Designing a Binder for a Mixed Aromatic and Charged Surface

How does a small helical protein hold a surface that is greasy in one place, charged in the next, and lined with exposed backbone between them? That is the problem posed by this target, a WG repeat-containing protein from Bacteroidales. An oily side chain wants oily neighbors, a charge wants a partner or water, and here the two demands lie side by side. Each structure and each outcome below is a computed prediction, drawn from how confidently a model places the two chains together, and none is a laboratory measurement.

Target sequence: MAEKNNLYGYVNAKGDTVVACKYLCSYTDTIVRIGFVGDNSGKIRCIDNKGNMLFYVFNFDNGPDYPSEGYFRIIDSNELFGFANTRGNVVIKPQYKFANPFKDGKAKVTNTGQKITADTISESHWYWASNNWFFISHKGKKLLSK
Starting binder sequence: SLINQLIAFAQQQGEPEIVTTLRQIRGILNLMGPPPSPAERELADSPEHRRRYRRNRRMLRRELGKFLRQLVRLIARAIRRRQ

In silico complex, binder last:
Amino acid sequence: MAEKNNLYGYVNAKGDTVVACKYLCSYTDTIVRIGFVGDNSGKIRCIDNKGNMLFYVFNFDNGPDYPSEGYFRIIDSNELFGFANTRGNVVIKPQYKFANPFKDGKAKVTNTGQKITADTISESHWYWASNNWFFISHKGKKLLSK
Amino acid sequence: SLINQLIAFAQQQGEPEIVTTLRQIRGILNLMGPPPSPAERELADSPEHRRRYRRNRRMLRRELGKFLRQLVRLIARAIRRRQ
């Protein structure tokens, strides 16, 4: 990882620039296969070790989504949810309006609803509210008939 | 939005350093947000996760401080020109 004027980039072991210092922040000190960076629009990108953009990553809680069962949530330009694995491969193409992480071999997803921000005096938090959730497998197959 | 209006005004006033700082503030604010509900936070409760909050706050505080200093200099310059 390299920094210049509070912007972040990457150099190789020889010190050659691989990614110019242009990102607002880096979530990955050393890229082995994939890394996560915050771009100037405030979106999280997954990049490969050559600096190529792979996809946008869900900003779960002030940073890139954590892998769960080997998958993390990704988003497209329309803010639809999909999943990628830790090697940087898209496993489930962005298609859901919201997705929960994988747990017990399945993920709870929805094509409806909206984000609700709940404010209290001491704290603020969000959740996704929907009246039509369903489960999918690691391969993206719907698991319940209802 | 207010941040976009401030950027446009700074551009009109020929203040490129202020424009740059405001754009960085906008990006940092877009990376920030309230945490998910408590049920979701147990998956993310770790020292590494808490460092994300501190990092974002430090970045925002640093850029806001830079903006304030730039603004003070601009105001001081304007006052001297009117006297």

On the target, L24, C25 and the glycines G38 and G42 offer a mostly nonpolar patch. F60, Y66, F98, W126 and Y127 add aromatic surface. Among them sit acids such as E3, D61 and E123, and bases such as K43 and R73. The binder, 83 residues long, meets this with helix 2, a proline-rich loop, a short helix 3 and a long helix 4. The starting design is the first parent sequence.

What happens when two arginines give up their charge, R41I in helix 3 and R55Q in helix 4? Result: R41I/R55Q ranks worse, and the parent sequence stays. In the parent, R41 forms a salt bridge with target E123, while R55 only grazes S26 and Y27. I41 merely brushes F60, but Q55 gains a hydrogen bond to the backbone of S26. Losing the charge pair may outweigh that gain, though the two changes are not separated.

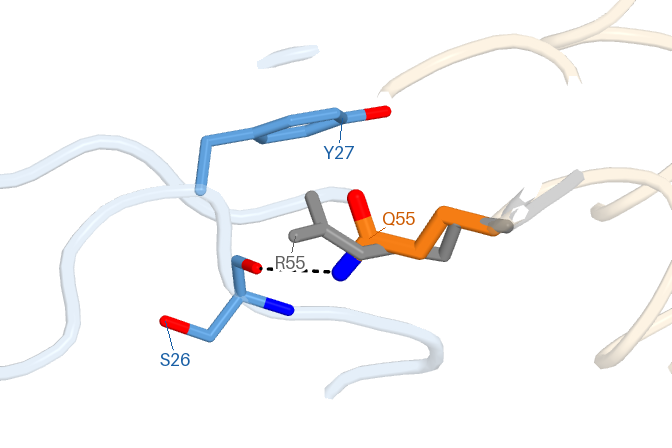
Close-up of R55Q beside target residues S26 and Y27, with the old side chain gray, the new one orange and the target blue. Dashes in these pictures mark polar contacts in a single prediction; only those that persist from model to model count as bonds in the text.

Does it matter which basic residue sits at position 23 of helix 2? Take R23K alone. Result: R23K ranks about level with the parent sequence, which is kept. Both side chains make only slight contact with target N40. The substitution keeps the positive charge at a spot that touches little, so a small effect is unsurprising.

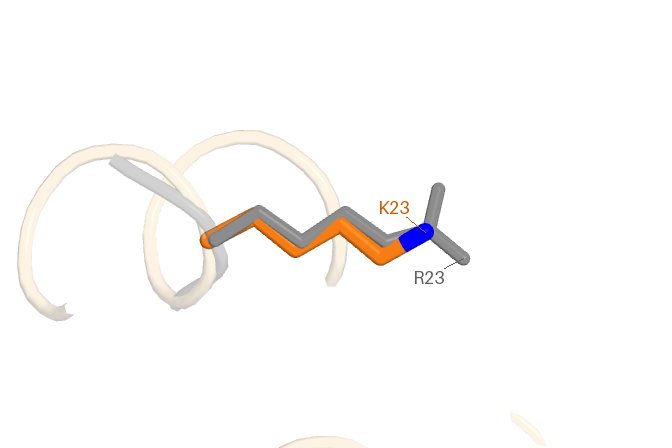
Close-up of R23K, with no target residue near enough to be drawn.

Now consider a loop proline turned acidic and a helix 3 leucine turned aromatic: P34D/L43Y. Result: the pair ranks about the same, and the parent sequence stands. P34 rests against target S124 and H125, with its backbone bonded to W126. D34 keeps all of this and adds a hydrogen bond to S124. Y43 reaches F60 and Y66, where L43 has no steady partner. The contacts don't explain why these additions bring no predicted benefit.

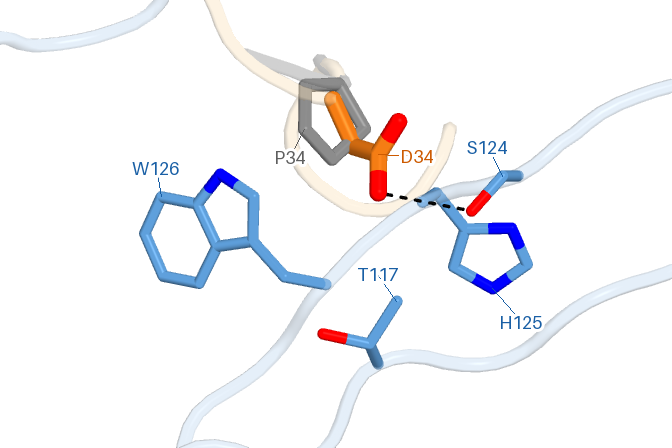
Close-up of P34D with target residues T117, S124, H125 and W126.

What if three positions change at once, R23Y and L31M in helix 2 and P34R in the loop? Result: R23Y/L31M/P34R ranks far worse, so nothing carries forward. M31 keeps L31's contacts with target L24, G38 and G42 and adds C25, and Y23 touches N40 as lightly as R23 did. R34, however, leaves S124 and H125 for W126, and neighboring P35 loses its backbone pairing with W126. A bulky charge in a tight loop may be the disturbance, but the round cannot assign blame.

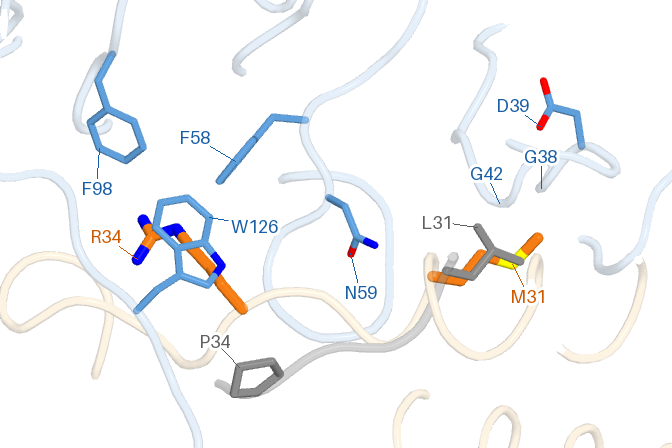
Close-up of L31M and P34R with target residues G38, D39, G42, F58, N59, F98 and W126.

Can position 31 be polar? The next set is L31Q, with S46M in a loop and R55K in helix 4. Result: L31Q/S46M/R55K ranks far worse, and the parent sequence remains. The model finds no placement it trusts, so there are no new contacts to read. In the parent, L31 lies against target L24, G38 and G42, whereas S46 and R55 touch the target only lightly. Placing a polar amide on that nonpolar patch is a plausible cause, not an isolated one.

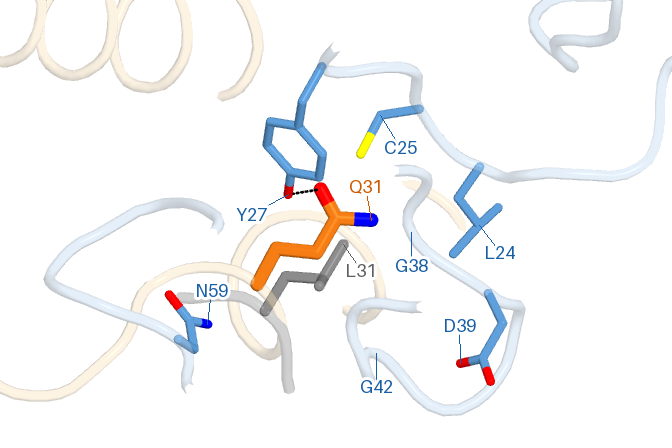
Close-up of L31Q with target residues L24, C25, Y27, G38, D39, G42 and N59.

Far along helix 4, what does trading a leucine for an arginine do? The substitution is L68R. Result: L68R ranks about the same as the parent sequence, which is retained. Neither side chain has a steady target contact, and the one gain is elsewhere, where binder S37 meets target H125. A side chain that does not reach the target has little direct say in binding.

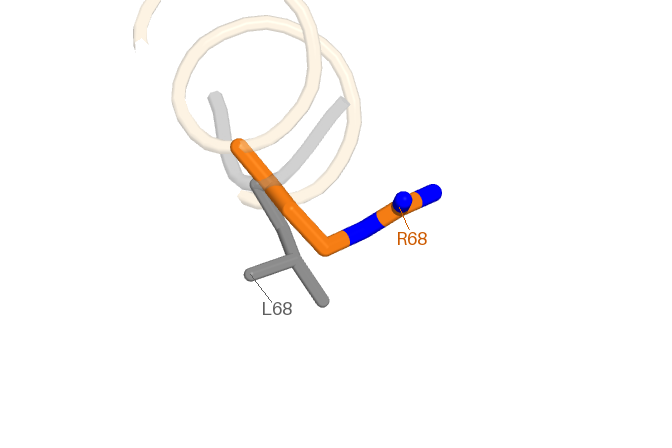
Close-up of L68R, with no target residue near enough to be drawn.

Consider three more together: L31S in helix 2, P38T in helix 3 and R52E in helix 4. Result: L31S/P38T/R52E ranks far worse, and the parent sequence is unchanged. Again the model offers no trustworthy placement. The parent's L31 covers the nonpolar patch, P38 touches H125, and R52 lies along N62, G63, P64 and Y66. Serine is small and polar, a poor substitute for leucine's greasy bulk, but the charge reversal at 52 could matter as well.

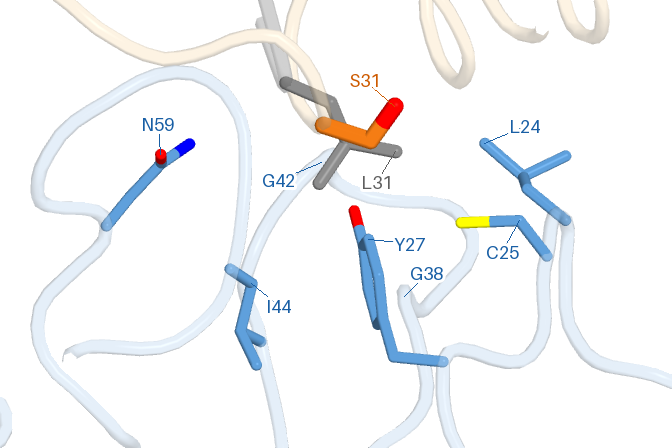
Close-up of L31S, laid onto the earlier design's pose, with target residues L24, C25, Y27, G38, G42, I44 and N59.

What follows when helix 3 loses an acid and the nearby loop is rebuilt, with E40Q, A44M and S46P? Result: E40Q/A44M/S46P ranks better and becomes the parent sequence. M44 now lies against target F60 and D61, where A44 only skims F60 and Y66. Q40 trades E40's firm contact with F60 for light touches across F60, F98, N100, W126 and W128. P46 has no steady contact. Methionine's larger nonpolar surface may help beside F60, but the three substitutions share the credit.

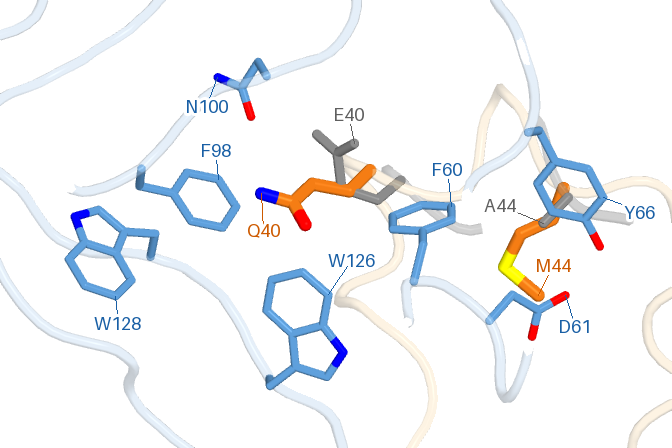
Close-up of E40Q and A44M with target residues F60, D61, Y66, F98, N100, W126 and W128.

Must the new residue at 44 be greasy? Test M44K. Result: M44K ranks about the same, and the parent sequence keeps M44. K44 gives up F60 and D61 for a hydrogen bond to target S68, while binder P46 picks up Y66. One kind of contact seems to stand in for another, so this loop position appears to accept a long side chain of either sort.

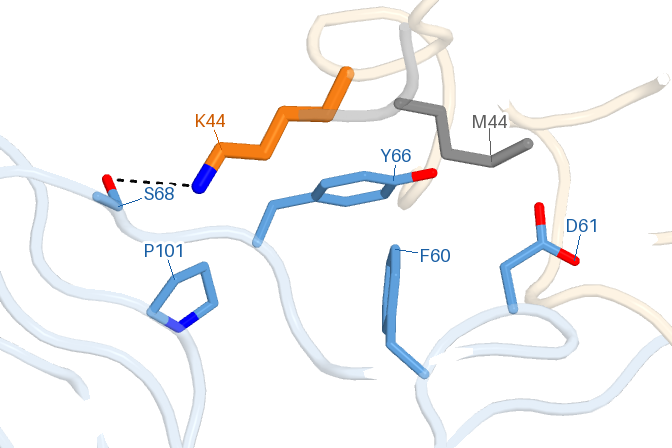
Close-up of M44K with target residues F60, D61, Y66, S68 and P101.

Toward the far half of helix 4, what does an aromatic ring do in place of an acid? The substitution is E63F. Result: E63F ranks better and is carried forward. E63 makes a hydrogen bond to target N6; F63 instead lies against Y8 and C25. Exchanging a charge for a ring suits those neighbors, a likely reason for the gain. Binder I28 also settles on L24, although P34 loses its backbone bond to W126.

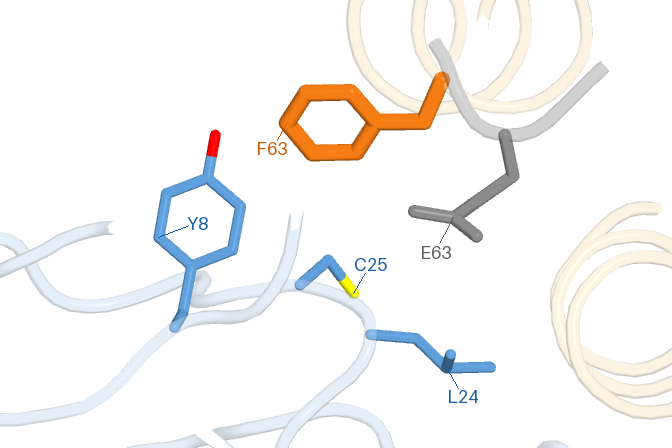
Close-up of E63F, with the old binder laid onto the new pose, beside target residues Y8, L24 and C25.

Is the ring the only answer at 63? Compare F63N, joined by L68R. Result: F63N/L68R ranks better again and becomes the parent sequence. N63 gives up C25 but stays against Y8, hydrogen-bonds to it, and also bonds to the backbone of L24. R68 still has no steady contact. L68R made no clear difference on its own in an earlier background, which points toward N63 without proving it. A small neutral amide can bond here without bringing a charge.

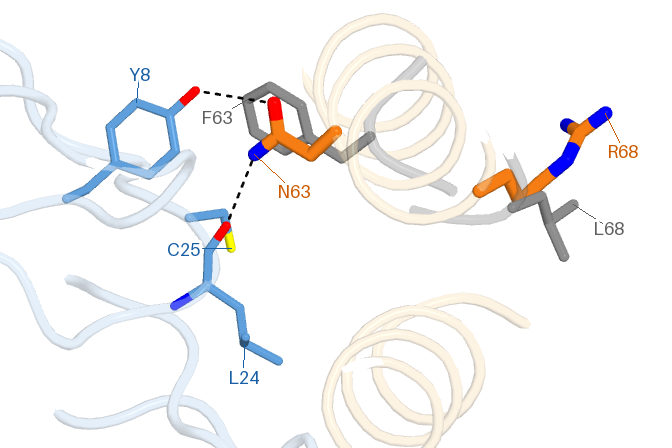
Close-up of F63N and L68R with target residues Y8, L24 and C25.

How much does the loop proline at 46 contribute? The substitution is P46K. Result: P46K ranks about the same, and the parent sequence keeps its proline. P46 touches target Y66, and K46 has no steady contact. Losing this single contact appears to cost little.

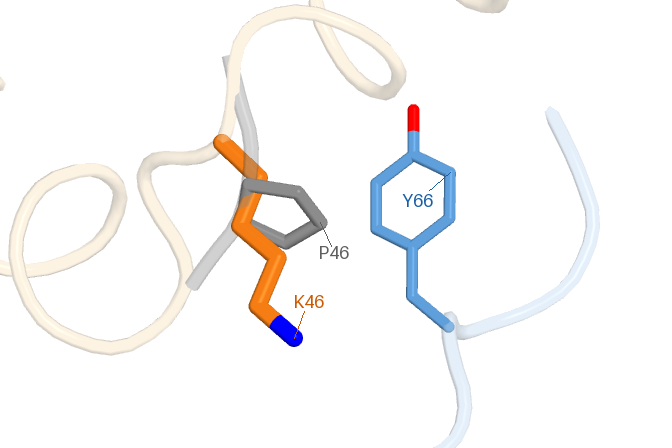
Close-up of P46K with target residue Y66.

What if Q24K in helix 2 joins M44E in the loop and H49Y in helix 4? Result: Q24K/M44E/H49Y ranks far worse, and the parent sequence stays. K24 keeps L24 and adds L7. E44 loses M44's contacts with F60, Y66 and P101. Y49 leaves F60 for D61 and N62. Removing nonpolar surface beside those rings is a reasonable suspect, but the bundle hides each share.

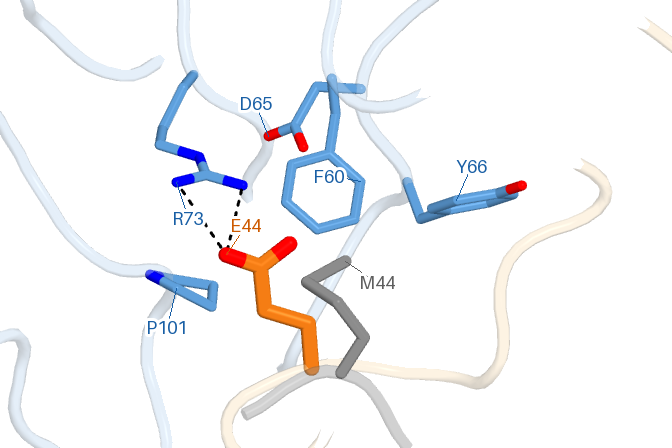
Close-up of M44E with target residues F60, D65, Y66, R73 and P101.

Do close relatives do the same job in helix 4? Look at M59L/K66R. Result: the pair ranks far worse, so the parent sequence holds. L59 gives up Y27 but keeps C25 and adds Y8. K66 has a salt bridge with E3 and a hydrogen bond to Y8; R66 only skims N5 and N6. Both 66 side chains are positive, so charge alone is evidently not enough to keep that pairing. Its loss may weigh heavily, though M59L is mixed in.

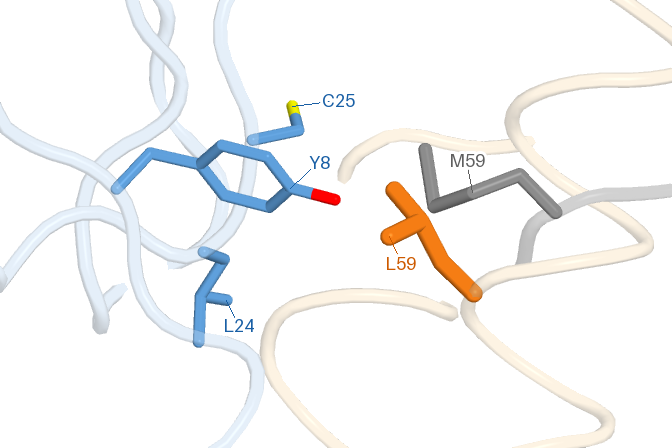
Close-up of M59L, with the old binder laid onto the new pose, beside target residues Y8, L24 and C25.

Next come G33A in the loop, Q40D in helix 3 and N56R in helix 4. Do more contacts mean a better rank? Result: G33A/Q40D/N56R ranks worse, and the parent sequence remains. R56 swaps Y27 for N62, G63, P64 and Y66, with new hydrogen bonds, and A33 keeps its backbone bond to N62. But D40 loses Q40's hydrogen bond to N100 and its contact with F98. The shorter, charged side chain may be the weak point, and the count of contacts is clearly no guide by itself.

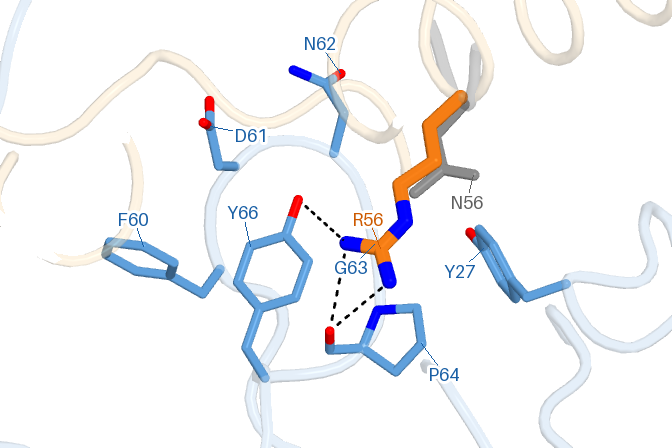
Close-up of N56R with target residues Y27, F60, D61, N62, G63, P64 and Y66.

If asparagine works at 63, does its longer cousin? The round is Y53P/N63Q, both in helix 4. Result: Y53P/N63Q ranks about the same, and the parent sequence is kept. Q63 holds Y8 and the L24 backbone and adds a bond to the backbone of N6. P53 keeps D61 but loses N62. The shared amide probably explains why position 63 tolerates the exchange.

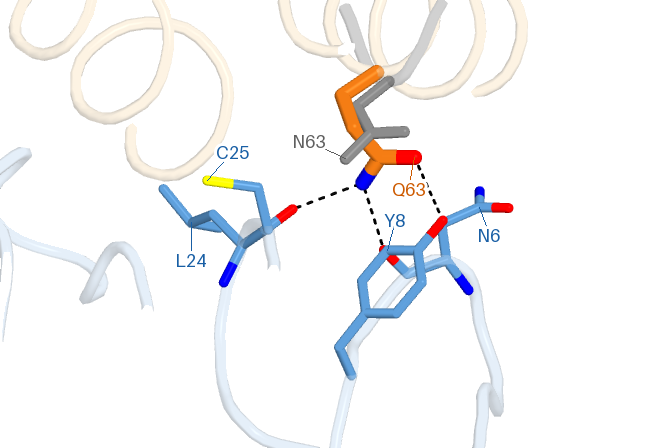
Close-up of N63Q with target residues N6, Y8, L24 and C25.

In helix 3, what happens with P38R and R41Q together? Result: P38R/R41Q ranks about the same, so the parent sequence stands. P38 only skims H125, and R38 finds nothing steady. R41 now bridges to target D61, and Q41 just brushes F60. Losing this salt bridge brings no clear predicted penalty, and the contacts don't say why.

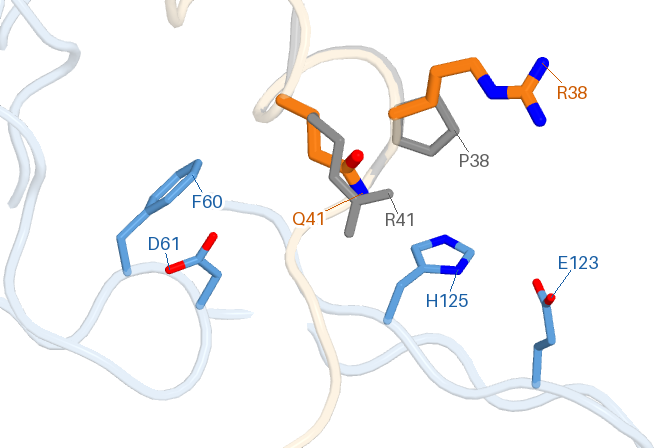
Close-up of R41Q and P38R with target residues F60, D61, E123 and H125.

Finally for position 31, what does a charge do there with no other change? The substitution is L31R. Result: L31R ranks far worse, and the parent sequence keeps its leucine. R31 touches C25, G38, G42 and I44, and hydrogen-bonds to Y27 and the backbone of D39. Yet the whole pose shifts, and I28 loses L24 while N30 loses G42. A charge set against a largely nonpolar patch is the likely trouble, despite the added bonds.

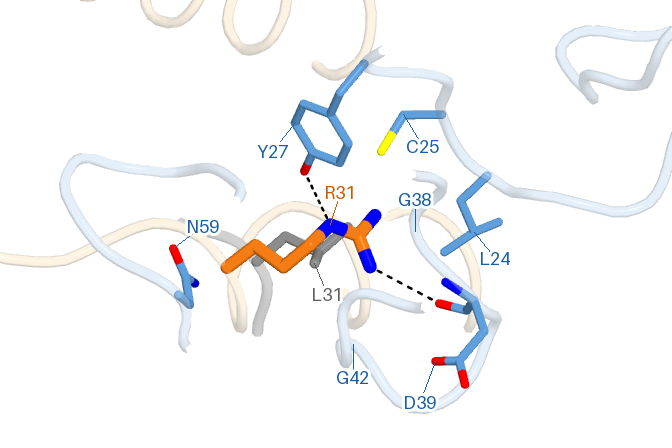
Close-up of L31R with target residues L24, C25, Y27, G38, D39, G42 and N59.

The best design overall is therefore the parent sequence reached with F63N/L68R. It differs from the start by E40Q, A44M, S46P, E63N and L68R, and it is predicted to rank far better than the start.

Final binder sequence: SLINQLIAFAQQQGEPEIVTTLRQIRGILNLMGPPPSPAQRELMDPPEHRRRYRRNRRMLRRNLGKFRRQLVRLIARAIRRRQ

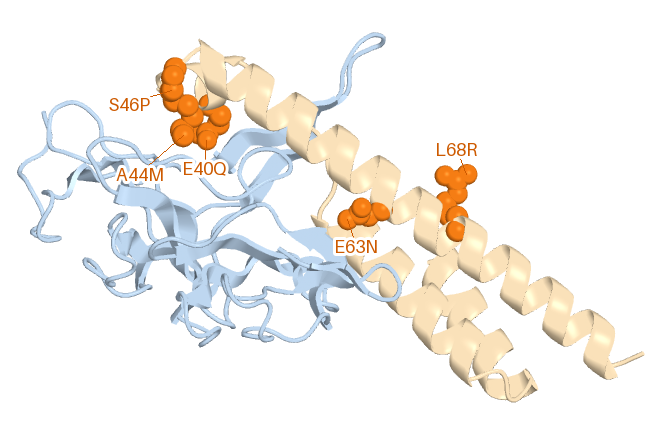
The whole final complex, target pale blue and binder pale orange, with the side chains that differ from the start shown as orange spheres.

What does this target want from a binder? The predictions favor leucine at 31, against G38, G42 and K43: L31R fails to keep rank alone, and every bundle that changes this leucine falls far. At 63 they favor a neutral side chain over glutamate, with asparagine bonding to Y8 and the L24 backbone, and glutamine looking similar. At 40, glutamine reaches N100 and the aromatic residues around it; acids there look less suitable, though only from bundles. At 44, methionine or lysine serves, while glutamate is a risk seen only in company. K66, paired with E3, and M59, on C25 and Y27, are best left alone until tested separately. The loop from 33 to 37 supplies backbone bonds to N62 and W126, and arginine at 34 is a doubtful guest. Positions 23, 46 and 68 have room for a lysine or arginine. Above all, avoid polar or charged replacements at the leucine, and don't assume that an extra hydrogen bond improves the predicted rank.